Client: The target is a bacterial polymerase nucleotidyl transferase domain-containing protein: MATSSTLDTVQIELPLAAIAALCRKYGVEELAIFGSALRDDFRPSSDVDFLVVFTNDDYGPWMSKLIDLEAELSDLLQRKVDLISKRGVEQSRNWIKRKNILQAAKVIYES

The starting binder is a nanobody: EVQLVESGGGLVQAGGSLRLSCAASGFTVSRNAMTWYRQAPGKEREWVAAIFSYGSTLYADSVKGRFTISRDNSKNTVYLQMNSLKPEDTAVYYCNVKIRYGYYPPEEYWGQGTQVTVSS

A model of the two together, with the target as the first chain:
Amino acid sequence: MATSSTLDTVQIELPLAAIAALCRKYGVEELAIFGSALRDDFRPSSDVDFLVVFTNDDYGPWMSKLIDLEAELSDLLQRKVDLISKRGVEQSRNWIKRKNILQAAKVIYES
Amino acid sequence: EVQLVESGGGLVQAGGSLRLSCAASGFTVSRNAMTWYRQAPGKEREWVAAIFSYGSTLYADSVKGRFTISRDNSKNTVYLQMNSLKPEDTAVYYCNVKIRYGYYPPEEYWGQGTQVTVSS
């Protein structure tokens, strides 16, 4: 339940109530935004990147929760959305990428 | 030119029903997520419901089970069926769409709103 004031560095306006409802629909524990949406170089063509944690790490059959949530966020925001497992980033062997993503990410929803 | 025109508001007793319409022009409602918001006097605008381009729907907890969002693609119109209305539902209701034009940022459009008043 982040407020718009906690997202003042985000370069895109987010419909936080609708995003929260999507997160509840799909059993999301945590959703965070990262990447170019937090930087001055964000462009009209830029993707919007999110990290997700599903409650009990339940991604649904064949990753269906991840796929469906990504599509609905993309439709809601009218942008390409990359929805990435936070657990997958934490397990990445590329420690520089792992550090940069996790330190920069801003949480916009917590169950 | 994108336009959204809401209609169907009015005065209704608590427990009653209304159906709001959002007639759209300048774009195709089935190709975009369409959203309803509401604003009560002295309060911030509040998200109510969405219908996504592929037809799935989403509702705020305060209206879930009582409100139904739908669309009629042949009329390019989105509806909000409001049942079991409560005085707390009293507000101006707005429809909203975001449309992306090529590489430009998405543009957000609002209707003028329609008043719903629920008396006890």

Where does it sit?

Consultant: On a helical face of the target that includes Ala17, Ala18, Ala21, Leu22, Arg24, Lys25, Glu72, Asp75 and Leu76, and on loops carrying Pro44 and Gln78. The nanobody's framework and CDR2 cover the helices, while CDR3 reaches the loops. Numbering is sequential along each chain, not an antibody scheme. All structures and outcomes here are inferred from computer predictions, not measured. Each design is compared with the parent sequence, meaning the best so far.

Client: In the binder's CDR3, take asparagine in place of Pro105 and tyrosine in place of Pro106. The prolines rest on target Pro44 and Gln78, respectively. How does predicted binding change?

Consultant: It erodes. Asn105 finds no stable partner and Tyr106 only grazes target Arg79, although binder Tyr104 gains contact with target Ser45. The rigid prolines may hold this loop in shape.

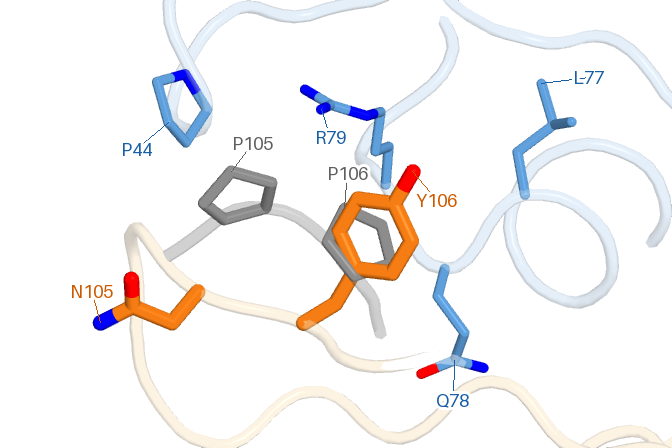
Asparagine in place of Pro105 and tyrosine in place of Pro106 near target Pro44 and Gln78, with old side chains gray, new ones orange and target residues blue. Here and below, any dashes link polar atoms that lie close in one sampled model; the text goes by what most predictions agree on, which may be fewer bonds.

Client: Consider threonine in place of Phe52, tyrosine in place of Lys98 and lysine in place of Pro106. Phe52, in CDR2, lies against target Leu22, Glu72, Asp75 and Leu76; Lys98 skims the target around Glu13. Does predicted recognition improve?

Consultant: No, it worsens sharply, and no reliable complex emerges. Losing the broad aromatic ring is a plausible cause, but three edits share the blame.

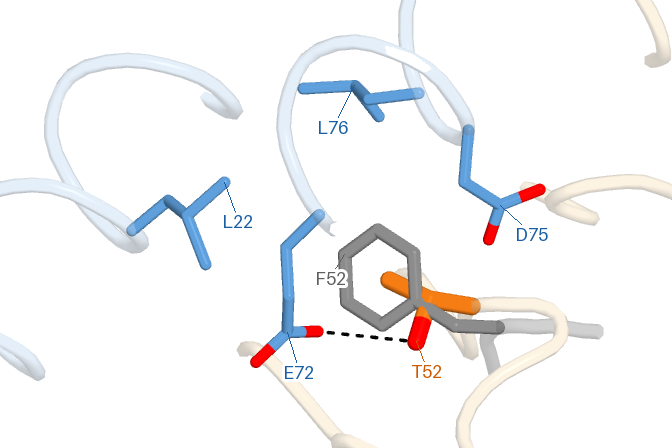
Threonine in place of Phe52, beside target Leu22, Glu72, Asp75 and Leu76.

Client: What about arginine in place of Ser53 and asparagine in place of Ser56? These CDR2 serines hydrogen-bond to target Asp75 and Glu72, respectively. Which way does modelled binding move?

Consultant: Steeply downward, with no dependable placement. Both replacements are larger and may disturb those short-range bonds.

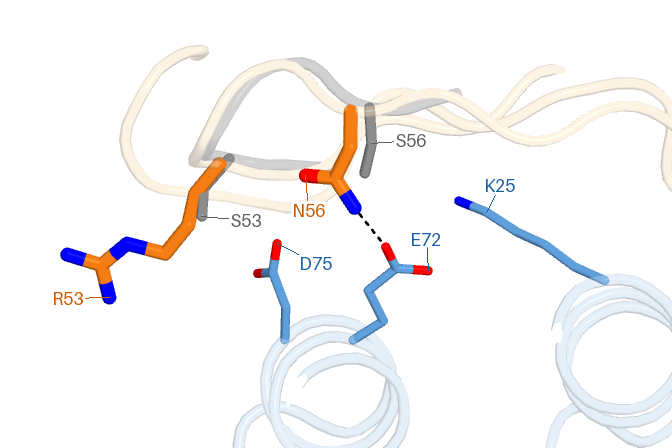
Arginine in place of Ser53 and asparagine in place of Ser56, near target Glu72 and Asp75.

Client: Asn32, in CDR1, only brushes target Asp75 and Gln78. Would phenylalanine in place of Asn32 make the binder better?

Consultant: Probably, yes, by prediction. The ring settles against Gln78, likely burying more surface than asparagine can, even though binder Phe52 loses contact with target Leu76. This becomes the parent sequence.

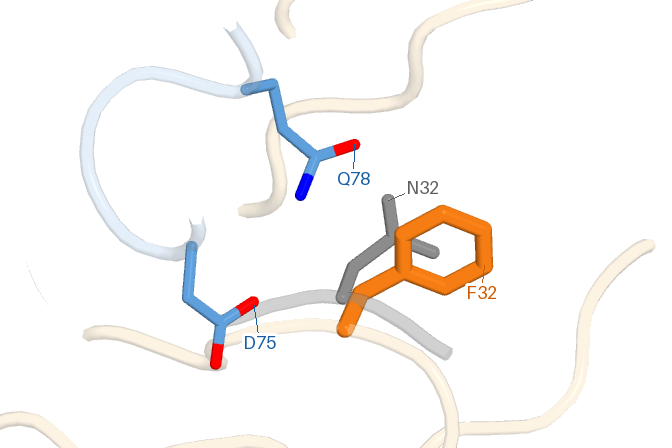
Phenylalanine in place of Asn32, beside target Asp75 and Gln78.

Client: Take tyrosine in place of Ala33, methionine in place of Ser56 and histidine in place of Ile99. Ala33 nestles against target Asp75 with a backbone hydrogen bond, Ser56 bonds to Glu72, and Ile99 grazes Gln78. What do you expect for binding strength?

Consultant: Probably a severe weakening; the model cannot settle on a complex. Crowding at position 33 or the lost serine bond could each explain it.

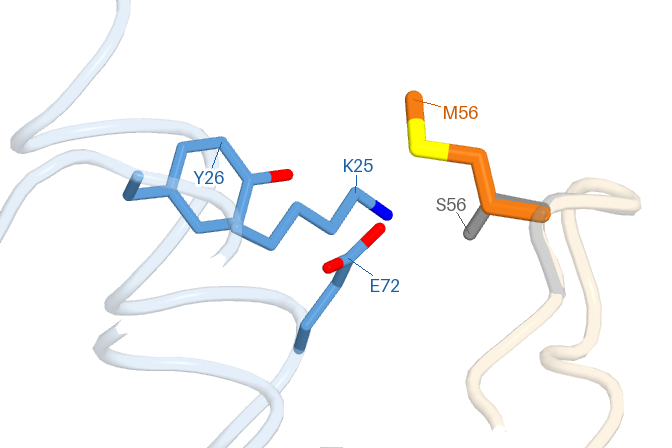
Methionine in place of Ser56, overlaid on the parent's pose near target Lys25 and Glu72.

Client: Now tyrosine in place of Phe32, asparagine in place of Ser56 and asparagine in place of Leu58. Phe32 meets target Gln78, Ser56 meets Glu72, and Leu58, in CDR2, covers Ala21, Leu22 and Lys25. Is that a predicted improvement?

Consultant: No, a large regression, without a credible pose. A polar amide seems ill suited to the greasy patch under Leu58, though the other edits may contribute.

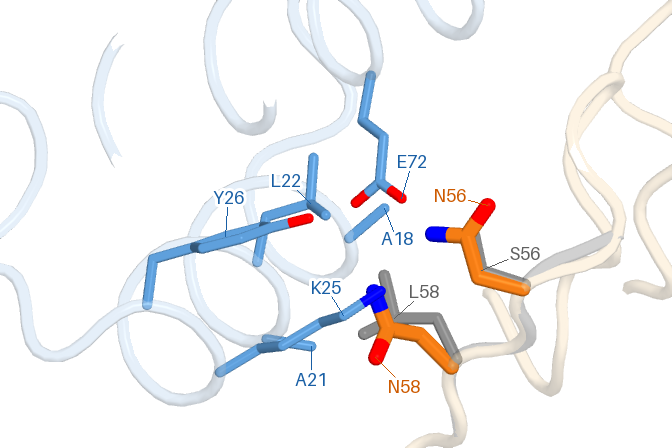
Asparagine in place of both Ser56 and Leu58, overlaid on the parent's pose near target Ala21, Leu22 and Glu72.

Client: Consider tyrosine in place of Phe52, tyrosine in place of Arg100 and glutamate in place of Pro106. Phe52 touches target Leu22, Glu72 and Asp75. Arg100, in CDR3, bonds to the target's Ser45 backbone and leans on Gln78; Pro106 touches Gln78 and Arg79. What happens to predicted binding?

Consultant: It erodes badly, leaving no trustworthy structure. Contacts on both the helices and the loops are altered, so the cause stays unresolved.

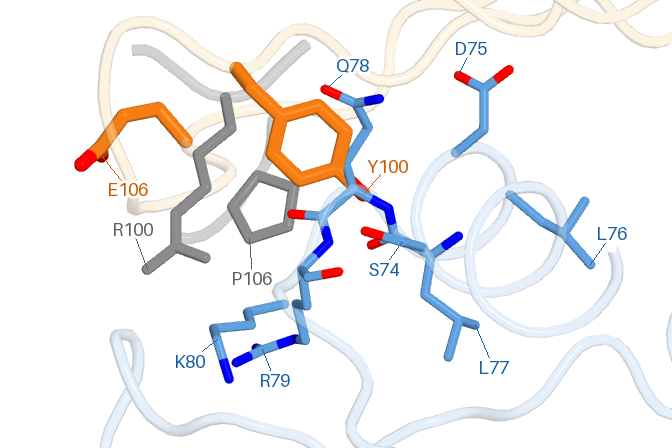
Tyrosine in place of Arg100 and glutamate in place of Pro106, overlaid on the parent's pose near target Gln78 and Arg79.

Client: Take glutamine in place of Phe32, isoleucine in place of Phe52 and isoleucine in place of Leu58. The first lies on target Gln78, and the other two share Leu22. Is recognition expected to improve?

Consultant: No, it worsens greatly. Gln32 hardly reaches the target, Ile52 keeps Glu72 and Asp75 but loses Leu22, and Ile58 trades Lys25 for Ala18. Binder Pro106 also loses target Arg79, while Ser56 gains a bond to Lys25. Shape probably matters as well as hydrophobicity.

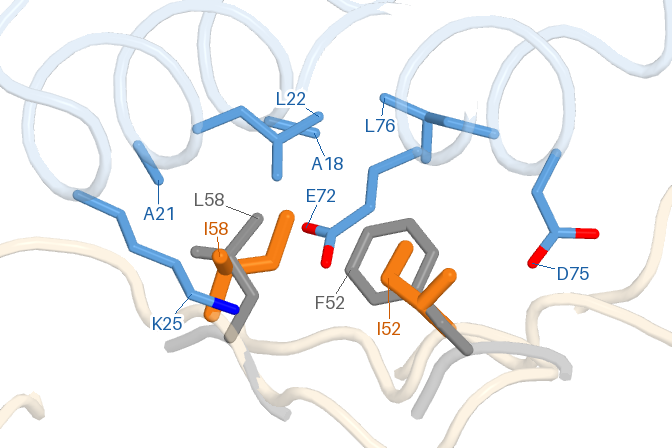
Isoleucine in place of both Phe52 and Leu58, near target Ala21, Leu22 and Asp75.

Client: Pro106 sits against target Gln78 and Arg79. With only tyrosine in place of Pro106, which direction does predicted binding take?

Consultant: Downward. Tyrosine keeps Gln78 but loses Arg79, and binder Phe52 regaining target Leu76 does not compensate. Proline's compact, rigid ring seems to suit this spot.

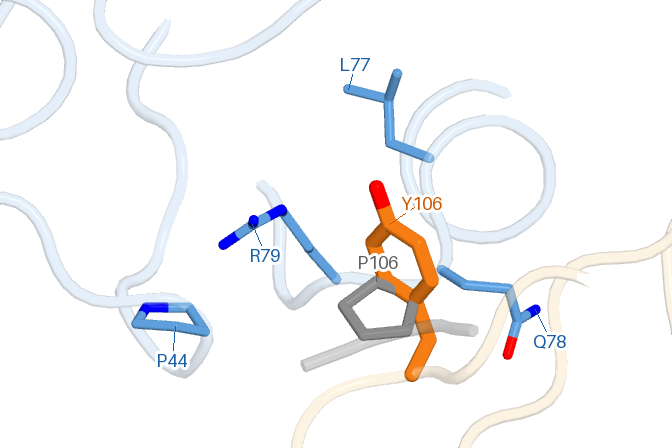
Tyrosine in place of Pro106, near target Gln78 and Arg79.

Client: Would histidine in place of Phe32 and glutamine in place of Arg100 help? Both current residues contact target Gln78, and Arg100 also bonds to Ser45.

Consultant: Probably not; the prediction looks worse. His32 hydrogen-bonds to Gln78 and binder Phe52 recovers target Leu76, but Gln100 loses the Ser45 bond and only skims the loops. Reduced packing at either position may outweigh the gains.

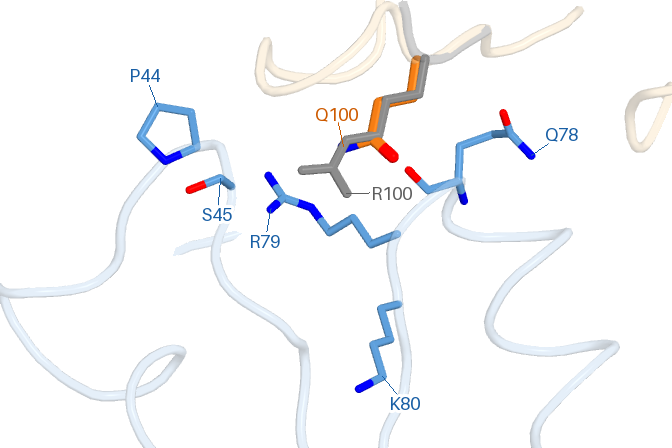
Glutamine in place of Arg100, near target Pro44, Ser45 and Gln78.

Client: Ser56 hydrogen-bonds to target Glu72. What would you expect from isoleucine in place of Ser56, alone?

Consultant: Probably much weaker binding, with no convincing complex predicted. Isoleucine removes the hydroxyl and adds bulk between the target's charged Lys25 and Glu72, which likely spoils a close polar fit.

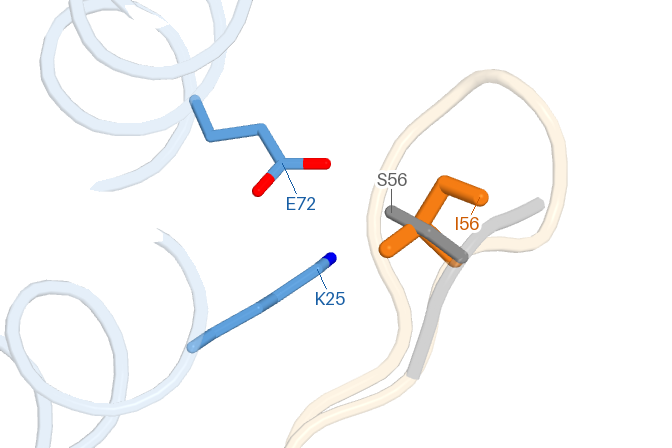
Isoleucine in place of Ser56, overlaid on the parent's pose near target Lys25 and Glu72.

Client: Do asparagine in place of Leu58 and serine in place of Pro106 improve modelled binding? The leucine covers target Ala21, Leu22 and Lys25, and the proline Gln78 and Arg79.

Consultant: No, they bring a major regression and an uncertain placement. Two nonpolar contacts turn polar together, and either could be responsible.

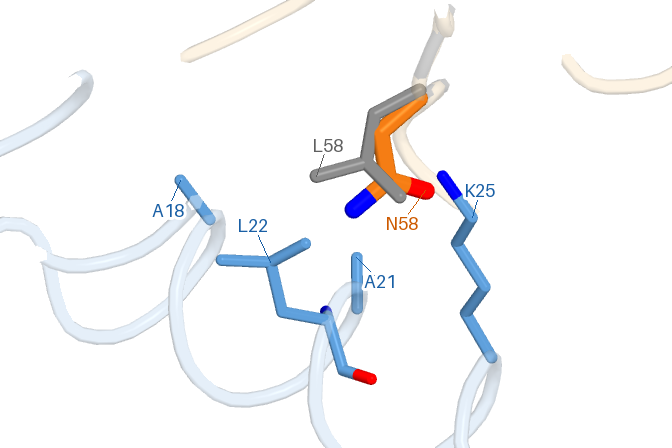
Asparagine in place of Leu58, overlaid on the parent's pose near target Ala21, Leu22 and Lys25.

Client: In CDR2, take lysine in place of Ser53 and serine in place of Tyr54. Ser53 bonds to target Asp75 through both backbone and side chain; Tyr54 rests on Ala71. How does predicted binding change?

Consultant: It gets a boost. Lys53 keeps the backbone bond and lies along Asp75, Ser54 just brushes Glu72, and binder Ser56 gains a bond to target Lys25. Positive charge may suit this acidic patch, or the smaller neighbor may let the loop settle; the earlier design with Arg53 shows that charge is no guarantee. Both edits enter the parent sequence.

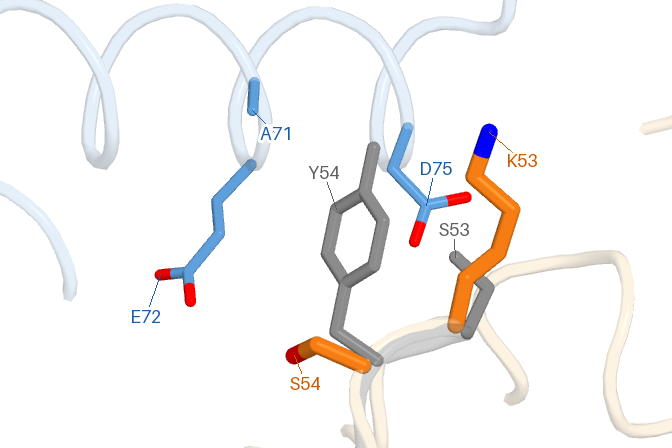
Lysine in place of Ser53 and serine in place of Tyr54, near target Ala71, Glu72 and Asp75.

Client: In CDR3, consider leucine in place of Ile99, arginine in place of Tyr104 and arginine in place of Glu108. Ile99 grazes target Gln78, Tyr104 grazes Pro44, and Glu108 has no regular partner. Does predicted recognition improve?

Consultant: Yes, it improves. Arg108 and the binder's existing Lys98 both form salt bridges with target Glu13. Leu99 still only grazes Gln78, and Arg104 makes no lasting contact. The charge reversal is the likeliest reason, though it is not isolated. All three join the parent sequence.

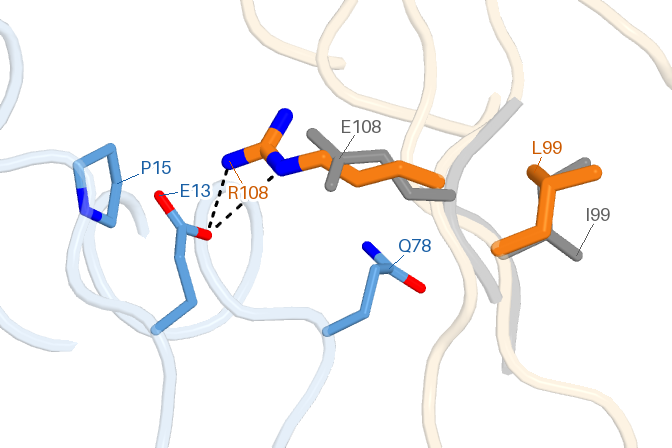
Leucine in place of Ile99 and arginine in place of Glu108, near target Glu13 and Gln78.

Client: Take tyrosine in place of Leu58, leucine in place of Tyr103 and aspartate in place of Pro105. Leu58 covers target Ala21, Leu22 and Lys25, Tyr103 skims Ser45, and Pro105 rests on Pro44. Which way does computed binding go?

Consultant: Far downward, with no reliable arrangement. Tyrosine may fit leucine's niche poorly, or aspartate may undo the proline contact.

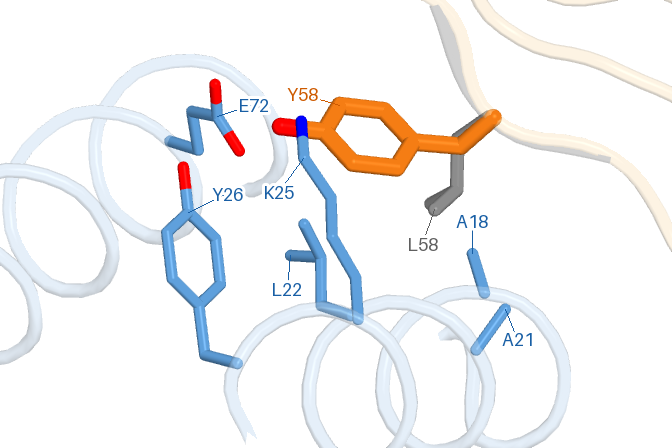
Tyrosine in place of Leu58, overlaid on the parent's pose near target Ala21, Leu22 and Lys25.

Client: Would valine in place of Ser56 and serine in place of Pro105 make a better binder? Ser56 now bonds to target Lys25 and Glu72, while Pro105 touches Pro44.

Consultant: Probably not; it looks much worse, and the predicted pose is unreliable. Valine is fairly small but cannot make serine's side-chain bonds, and losing the proline may add to the cost.

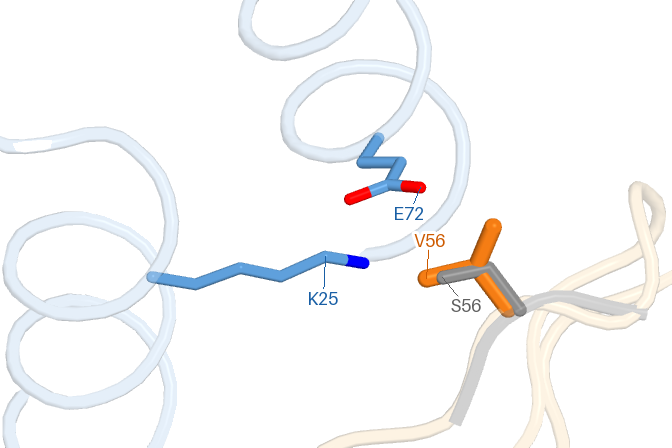
Valine in place of Ser56, overlaid on the parent's pose near target Lys25 and Glu72.

Client: What do you expect from glutamate in place of Ser56 alone, given serine's bonds to target Lys25 and Glu72?

Consultant: Probably a drastic weakening, with no dependable complex modelled. Glutamate could pair with Lys25, but it is long and may repel Glu72. Taken together, the variants suggest this position needs something both small and able to hydrogen-bond.

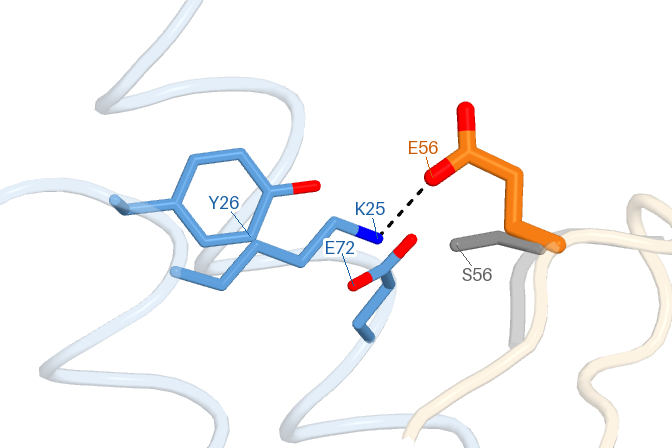
Glutamate in place of Ser56, near target Lys25, Tyr26 and Glu72.

Client: Which design is best overall?

Consultant: The one carrying Phe32, Lys53, Ser54, Leu99, Arg104 and Arg108. It is predicted to bind far better than the start, with a confidently modelled interface: EVQLVESGGGLVQAGGSLRLSCAASGFTVSRFAMTWYRQAPGKEREWVAAIFKSGSTLYADSVKGRFTISRDNSKNTVYLQMNSLKPEDTAVYYCNVKLRYGYRPPERYWGQGTQVTVSS

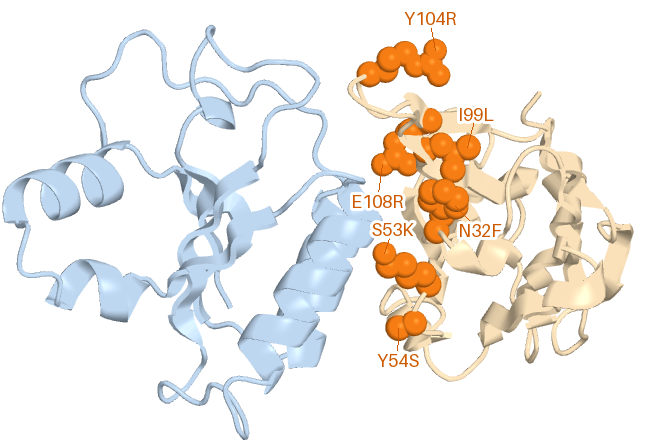
The whole final complex, with the target pale blue, the binder pale orange and side chains that differ from the start as orange spheres.

Client: What does this target want from a binder?

Consultant: The predictions favor nonpolar cover over its helices: binder Trp47 on target Ala17, Ala18 and Ala21, with Phe52 and Leu58 around Leu22. They favor backbone bonds from binder Ala33 and Lys53 to target Asp75, and a small hydroxyl at position 56 between target Lys25 and Glu72. On the target's loops, they favor an aromatic ring at binder position 32 against Gln78, and prolines at 105 and 106. Complementary charges line the edges: binder Asp61 with target Arg24, and binder Lys98 and Arg108 with target Glu13.

They argue against bulk or negative charge at position 56 and tyrosine at 106. Replacing Phe52, Leu58 or Pro105 also looks risky, though that evidence comes only from combined edits.